# Side-chain replacements in a nanobody against a Stephania leucine-rich repeat domain

The surface this nanobody covers is a patch of helices and loops, where exposed hydrophobic side chains lie among basic and polar ones. It belongs to an R13L1/DRL21-like LRR repeat region domain-containing protein from Stephania, and the sequence shown may be just one domain.

Target: MLKSLEIEHFTNLTELPEWIGNLASLEELEIWRCENLTHLPSKEHMQRLIFLKQLCIEDCPRLEERCRRDGPEWPKISHIHI

Starting nanobody: QVQLVESGGGLVQAGGSLRLSCAASGSLFGVVRMGWYRQAPGKQRELVAAIFSDGVAMYADSVKGRFTISRDNAKNTVYLQMNSLKPGDTAVYYCNLFKSEGDINEHYWGQGTQVTVSS

A model of the two together, with the target as the first chain:
Amino acid sequence: MLKSLEIEHFTNLTELPEWIGNLASLEELEIWRCENLTHLPSKEHMQRLIFLKQLCIEDCPRLEERCRRDGPEWPKISHIHI
Amino acid sequence: QVQLVESGGGLVQAGGSLRLSCAASGSLFGVVRMGWYRQAPGKQRELVAAIFSDGVAMYADSVKGRFTISRDNAKNTVYLQMNSLKPGDTAVYYCNLFKSEGDINEHYWGQGTQVTVSS
Repeated sequence: MLKSLEIEHFTNLTELPEWIGNLASLEELEIWRCENLTHLPSKEHMQRLIFLKQLCIEDCPRLEERCRRDGPEWPKISHIHI
Repeated sequence: QVQLVESGGGLVQAGGSLRLSCAASGSLFGVVRMGWYRQAPGKQRELVAAIFSDGVAMYADSVKGRFTISRDNAKNTVYLQMNSLKPGDTAVYYCNLFKSEGDINEHYWGQGTQVTVSS
């Protein structure tokens, strides 16, 4: 069962695929150097990752902006760190 | 606005079984999942099992094959059947309900029921 996934240096990727939400055992998701990435999977798919303990987003300026507390992606991840 | 009433805990010998129940009442619109967490003395609370509104169940590795979560939709009640119990399963078990409506995400917790597995 996959517990850790790293998504690195996909410069043309704009959206993460929804099938990431099917990785039910996932505990760590790292996303870095994805310059054009703007969207996480849907809120419904993100809510399936019930074992996820750590979400790291680094060097992804567009996604980082959209994941700020007032951003449009925040509702998808606000439940993970409780 | 949501009340969770747990029952079914107790003392059992290793190898035995228990069935926990959690009845939910109140404002149940927007329920995403219900499940069980447990907390042993000196340890952090950990997720044991959850069942989503569409019936998909998920389990912690430590309980797979031994525990089964199920749901009675008519009673808004979830059950945790715990078989082949080990002393390491000793903990307070908490029912959890997660609601999501728009941008609002809420967790509700029961008061907990003690499960003690003696060797």

All structures and binding effects here are computed estimates, not measurements. Numbering runs sequentially along each chain, without an antibody scheme. Each variant is built on and compared with the incumbent, the best design so far.

## Tyr59Asp

Binder Tyr59, in CDR2, only grazes target Phe51. Could you tell me whether Tyr59Asp improves affinity?

Result: No, predicted affinity is steady, and the incumbent stays. Aspartate also grazes Phe51, while binder Asp61 gains contact with target Met1. The tyrosine ring apparently contributes little.

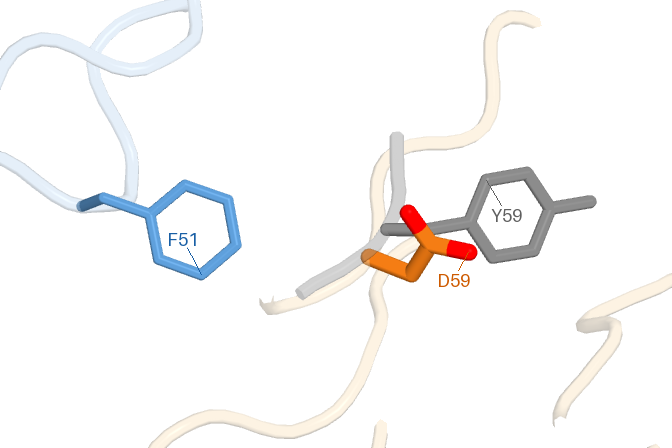
Tyr59Asp beside target Phe51, with the old side chain gray, the new one orange and target residues blue. Only one of the repeated predictions is pictured each time, with dashes for its possible hydrogen bonds; the discussion ignores those that don't recur across predictions.

## Phe98Leu

Binder Phe98, in CDR3, rests against target Gln47 and His79. How would binding shift with Phe98Leu?

Result: It would probably strengthen, and this variant becomes the incumbent. Leucine keeps only the His79 contact. Elsewhere, binder Arg33 and His107 gain hydrogen bonds to the backbones of target Gln47 and His79, respectively. Binder Phe52 reaches Gln47, while Met58 leaves target Arg48. The smaller side chain may let its neighbors settle closer.

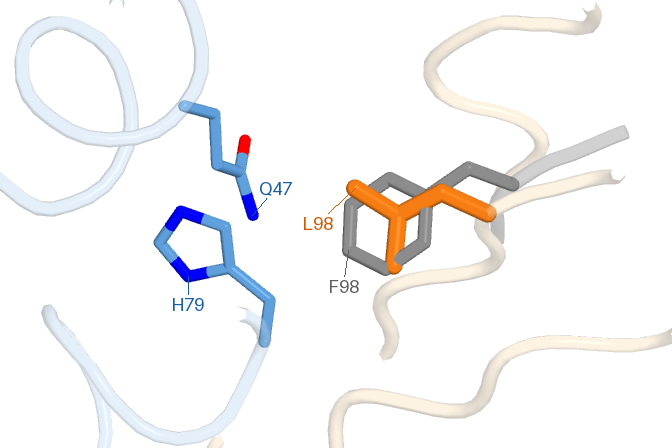
Phe98Leu with target Gln47 and His79.

## Phe52Gly

Binder Phe52, in CDR2, lies against target Gln47, Arg48 and Ile50. Would the Phe52Gly variant lose grip?

Result: Yes, its predicted grip loosens sharply, and no reliable binding pose emerges. Glycine has no side chain, so it presumably leaves bare the surface that the ring covered.

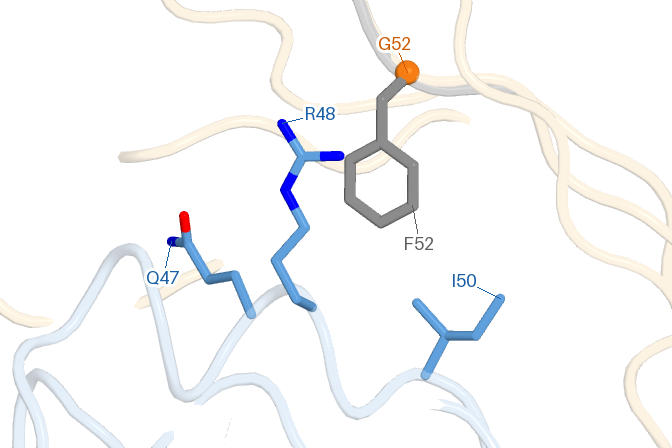
Phe52Gly laid onto the earlier design's pose, with target Gln47, Arg48 and Ile50.

## Asp103Pro

Binder Asp103, in CDR3, sits against target Pro75. Tell me whether Asp103Pro gains or loses affinity.

Result: It is predicted to lose a great deal, and its placement becomes uncertain. Proline removes a polar side chain and restricts the backbone, either of which could upset this loop.

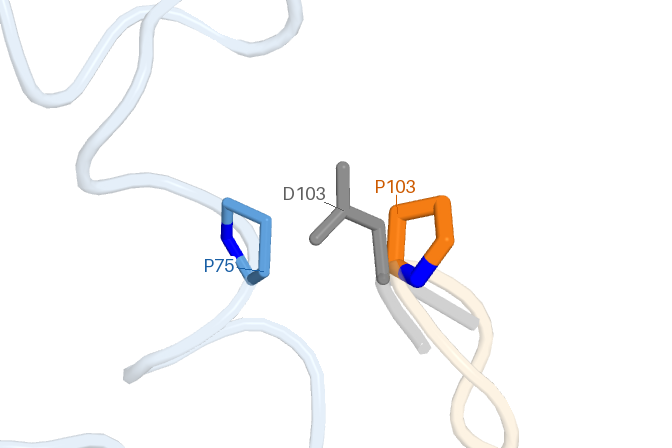
Asp103Pro beside target Pro75.

## Val32Pro

Binder Val32, in CDR1, contacts target Gln47. Does Val32Pro improve affinity?

Result: No, predicted affinity drops. Proline only brushes Gln47, although binder Leu98 now meets that residue. Valine's branched side chain probably fits there better, and proline may also strain CDR1.

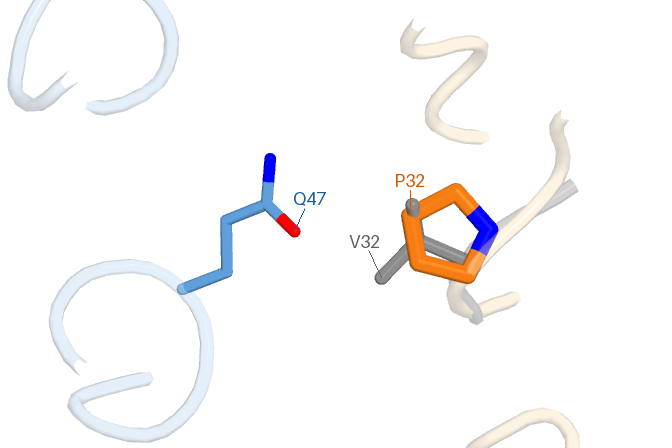
Val32Pro beside target Gln47.

## Val56Gln

Binder Val56, in CDR2, makes only glancing contact with target Arg48. How would binding respond to Val56Gln?

Result: It would probably not shift, so valine stays. Glutamine forms a hydrogen bond to Arg48, but a bond at the interface's edge may do little more than replace one with water.

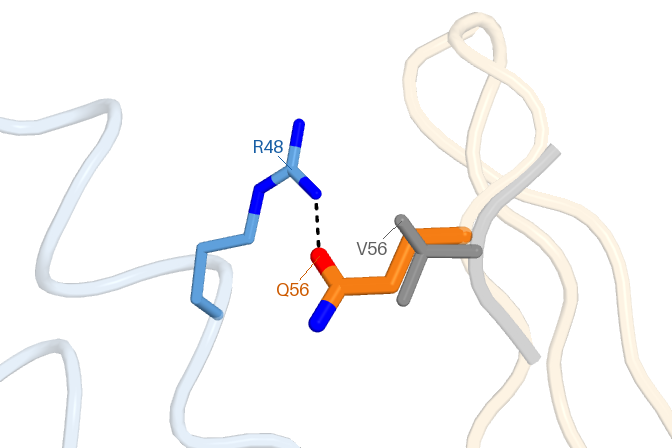
Val56Gln beside target Arg48.

## Asp103Thr

The incumbent still has Asp103 against target Pro75. If the Asp103Thr variant were made, would it lose grip?

Result: Yes, its grip is expected to loosen. Threonine also touches Pro75, so the contacts do not explain the loss. Aspartate's charge or unbranched base may suit the loop better.

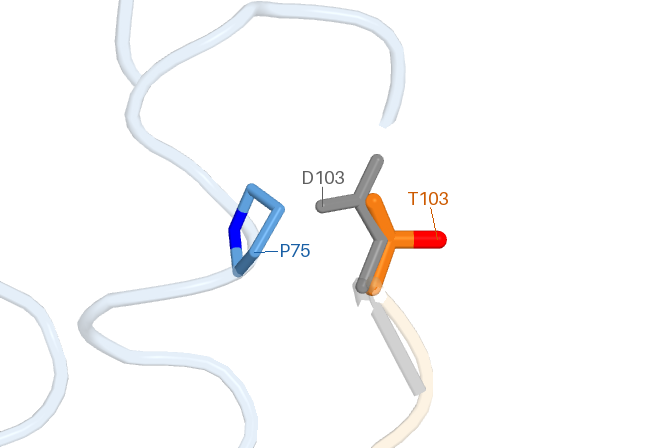
Asp103Thr next to target Pro75.

## Asp103Ile

Does Asp103Ile, which puts a hydrophobic side chain at the binder's contact with target Pro75, gain or lose affinity?

Result: It loses heavily in the prediction, with no dependable pose. Isoleucine is branched like threonine but lacks its hydroxyl. A nonpolar neighbor on the target is evidently not enough to make this a hydrophobic site.

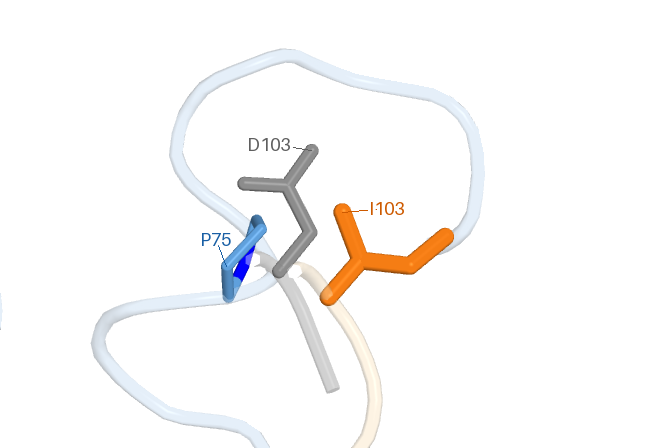
Asp103Ile next to target Pro75.

## His107Tyr

Binder His107, in CDR3, leans on target His79 and hydrogen-bonds to its backbone. Could you tell me whether His107Tyr raises affinity?

Result: No, computed affinity falls. Tyrosine keeps both interactions and adds target Ile82. However, binder Val32 and Arg33 lose their links to target Gln47, and Leu98 parts from His79. The larger ring may nudge its neighbors out of position.

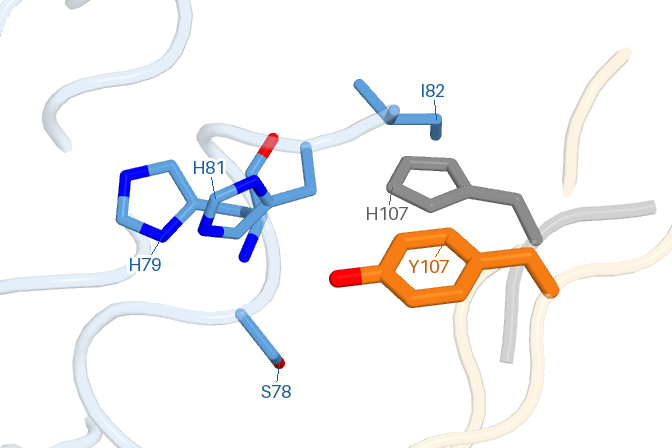
His107Tyr with target Ser78, His79, His81 and Ile82.

## Val56Trp

Binder Val56 lies just within reach of target Arg48. What would Val56Trp do to binding?

Result: It would likely weaken greatly, and the model finds no convincing pose. Since slender, flexible glutamine is tolerated here, the rigid bulk of tryptophan is the probable obstacle.

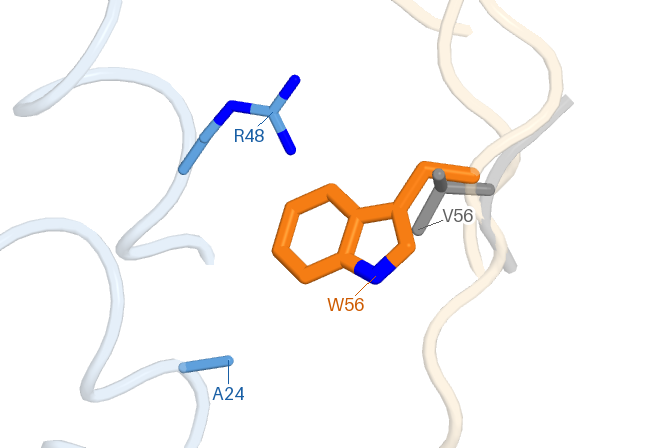
Val56Trp with target Ala24 and Arg48.

## Arg33Tyr

Binder Arg33, in CDR1, lies along target Ile50 and hydrogen-bonds to the backbone of Gln47. Would the Arg33Tyr variant lose grip?

Result: No, its predicted grip tightens, making it the incumbent. Tyrosine keeps the Ile50 contact without the hydrogen bond, and binder Leu98 gains contact with Gln47. An aromatic face may cover Ile50 better, while removing a positive charge could help near the target's basic residues.

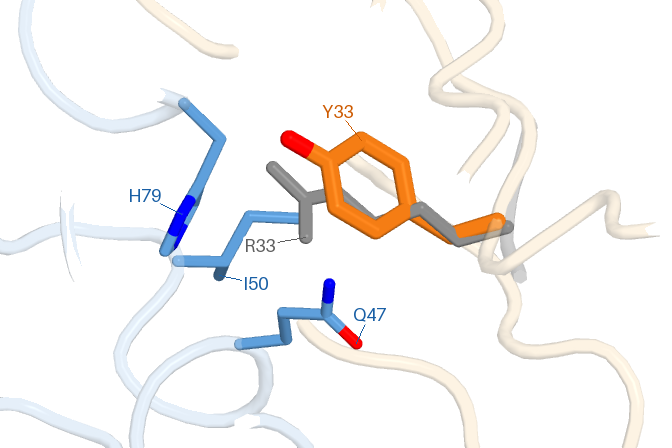
Arg33Tyr with target Gln47, Ile50 and His79.

## Asp103Glu

Tell me whether Asp103Glu, which lengthens the binder's acidic side chain touching target Pro75, gains or loses affinity.

Result: It loses predicted affinity. Glutamate still meets Pro75, but binder Ser100 loses its hydrogen bond to target Gln47. Charge alone seems insufficient, and aspartate's short, polar shape may help position CDR3.

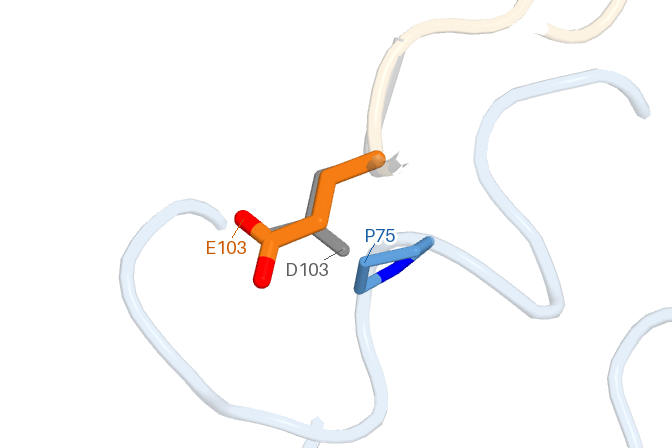
Asp103Glu beside target Pro75.

## Tyr33Leu

Binder Tyr33 now rests on target Ile50. Does Tyr33Leu improve affinity?

Result: No, predicted affinity drops steeply, and no trustworthy pose remains. Leucine is hydrophobic, but it may lack the reach and the flat, polar-tipped end that tyrosine and arginine share.

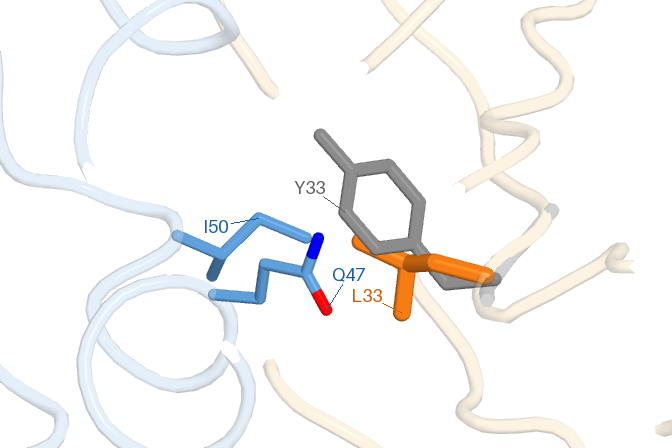
Tyr33Leu laid onto the earlier design's pose, with target Gln47 and Ile50.

## Phe52Arg

The ring of binder Phe52 spans target Gln47, Arg48 and Ile50. How would binding shift with Phe52Arg?

Result: It would likely weaken a great deal. The new arginine sits close to the equally positive Arg48. Binder Asp54 loses its salt bridge to that residue, and Leu98 loses contact with Gln47. Repulsion probably compounds the loss of the ring, whose removal is also costly with glycine.

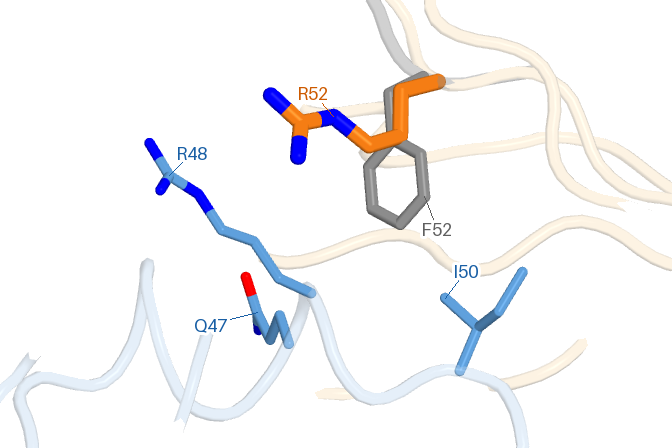
Phe52Arg with target Gln47, Arg48 and Ile50.

## Tyr59Gln

Binder Tyr59 still only skims target Phe51. If the Tyr59Gln variant were made, would it lose grip?

Result: No, its modelled grip stays about the same, and tyrosine is kept. Glutamine skims Phe51 too. With aromatic, acidic and neutral polar residues faring alike, this side chain seems peripheral.

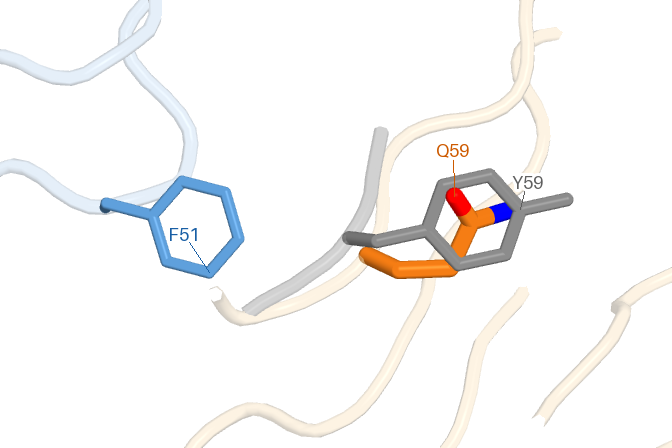
Tyr59Gln beside target Phe51.

## Ser100Gly

Binder Ser100, in CDR3, hydrogen-bonds to target Lys43 and Gln47. Does Ser100Gly gain or lose affinity?

Result: It is expected to lose affinity. Glycine gives up these bonds and merely brushes Lys43. Binder Leu98 leaves Gln47, though Asn105 gains contact with target His79. The serine hydroxyl probably ties the loop to the target's helix, and glycine may also make the loop floppier.

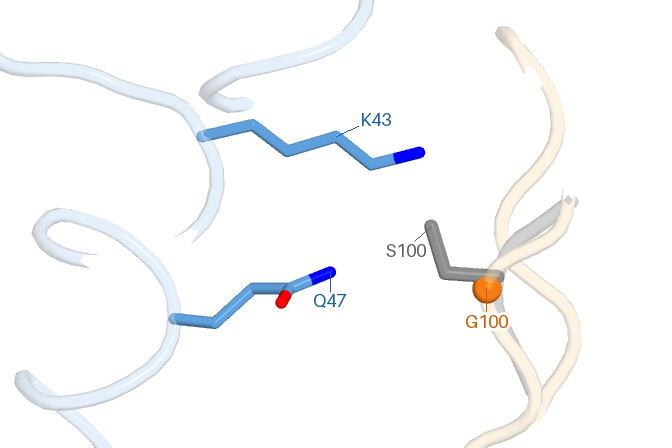
Ser100Gly with target Lys43 and Gln47.

## Tyr33Asp

Could you tell me whether Tyr33Asp, at the binder's contact with target Ile50, improves affinity?

Result: No, predicted affinity falls drastically, leaving the pose unresolved. Aspartate is short and charged, a poor cover for isoleucine. Together with leucine, it suggests that this position needs a long side chain.

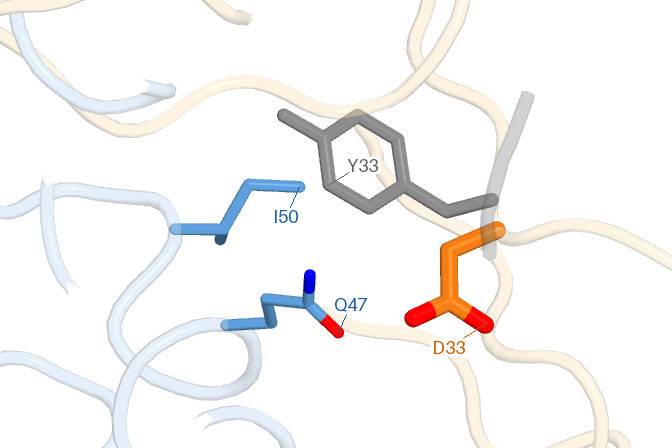
Tyr33Asp laid onto the earlier design's pose, with target Gln47 and Ile50.

## Met58Arg

Binder Met58, in CDR2, contacts target Ala24 and Ile50. How would binding shift with Met58Arg?

Result: It would probably strengthen, and the variant becomes the incumbent. Arginine touches the same residues, so the contacts leave the gain unexplained. Its hydrocarbon stem may stand in for methionine while its charged tip stays in water.

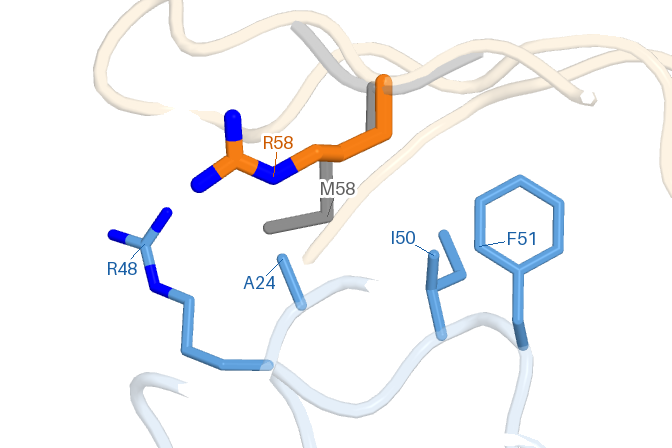
Met58Arg with target Ala24, Arg48, Ile50 and Phe51.

## The resulting design

The best design carries Phe98Leu, Arg33Tyr and Met58Arg. It is predicted to bind far better than the starting nanobody, with a confidently modelled interface.

Final nanobody: QVQLVESGGGLVQAGGSLRLSCAASGSLFGVVYMGWYRQAPGKQRELVAAIFSDGVARYADSVKGRFTISRDNAKNTVYLQMNSLKPGDTAVYYCNLLKSEGDINEHYWGQGTQVTVSS

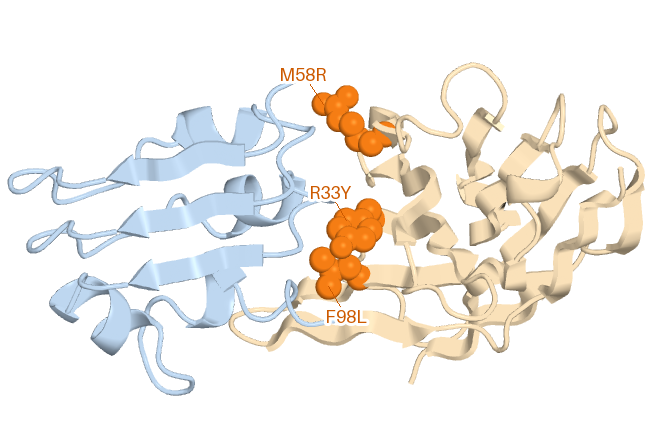
The whole final complex, with the target pale blue, the binder pale orange and side chains that differ from the start shown as orange spheres.

## What does this target want from a binder?

The predictions favor close cover for target Ile50, supplied by binder Tyr33, Leu47, Ala50, Phe52 and Arg58. Positions 33 and 52 are especially sensitive, and both do best with an aromatic ring among the residues tried. Position 58 prefers arginine to methionine.

Around that center, the favored design meets the target's positive charges with polar partners. Binder Asp54 pairs with target Arg48 and Asp61 with Lys3, though neither aspartate is varied here. Binder Ser100 hydrogen-bonds to target Lys43 and Gln47, and Val32 sits against Gln47.

In CDR3, the predictions favor modest size and exact fit: leucine over phenylalanine at 98, the serine hydroxyl at 100, short aspartate at 103 and histidine over tyrosine at 107. Position 59 tolerates both replacements tried, and 56 accepts glutamine without gain.

They argue against shorter side chains at 33, glycine or arginine at 52, tryptophan at 56, and proline at 32. At 103, every replacement is disfavored, proline and isoleucine most of all. An added contact does not by itself improve predicted binding, particularly when neighboring contacts are lost.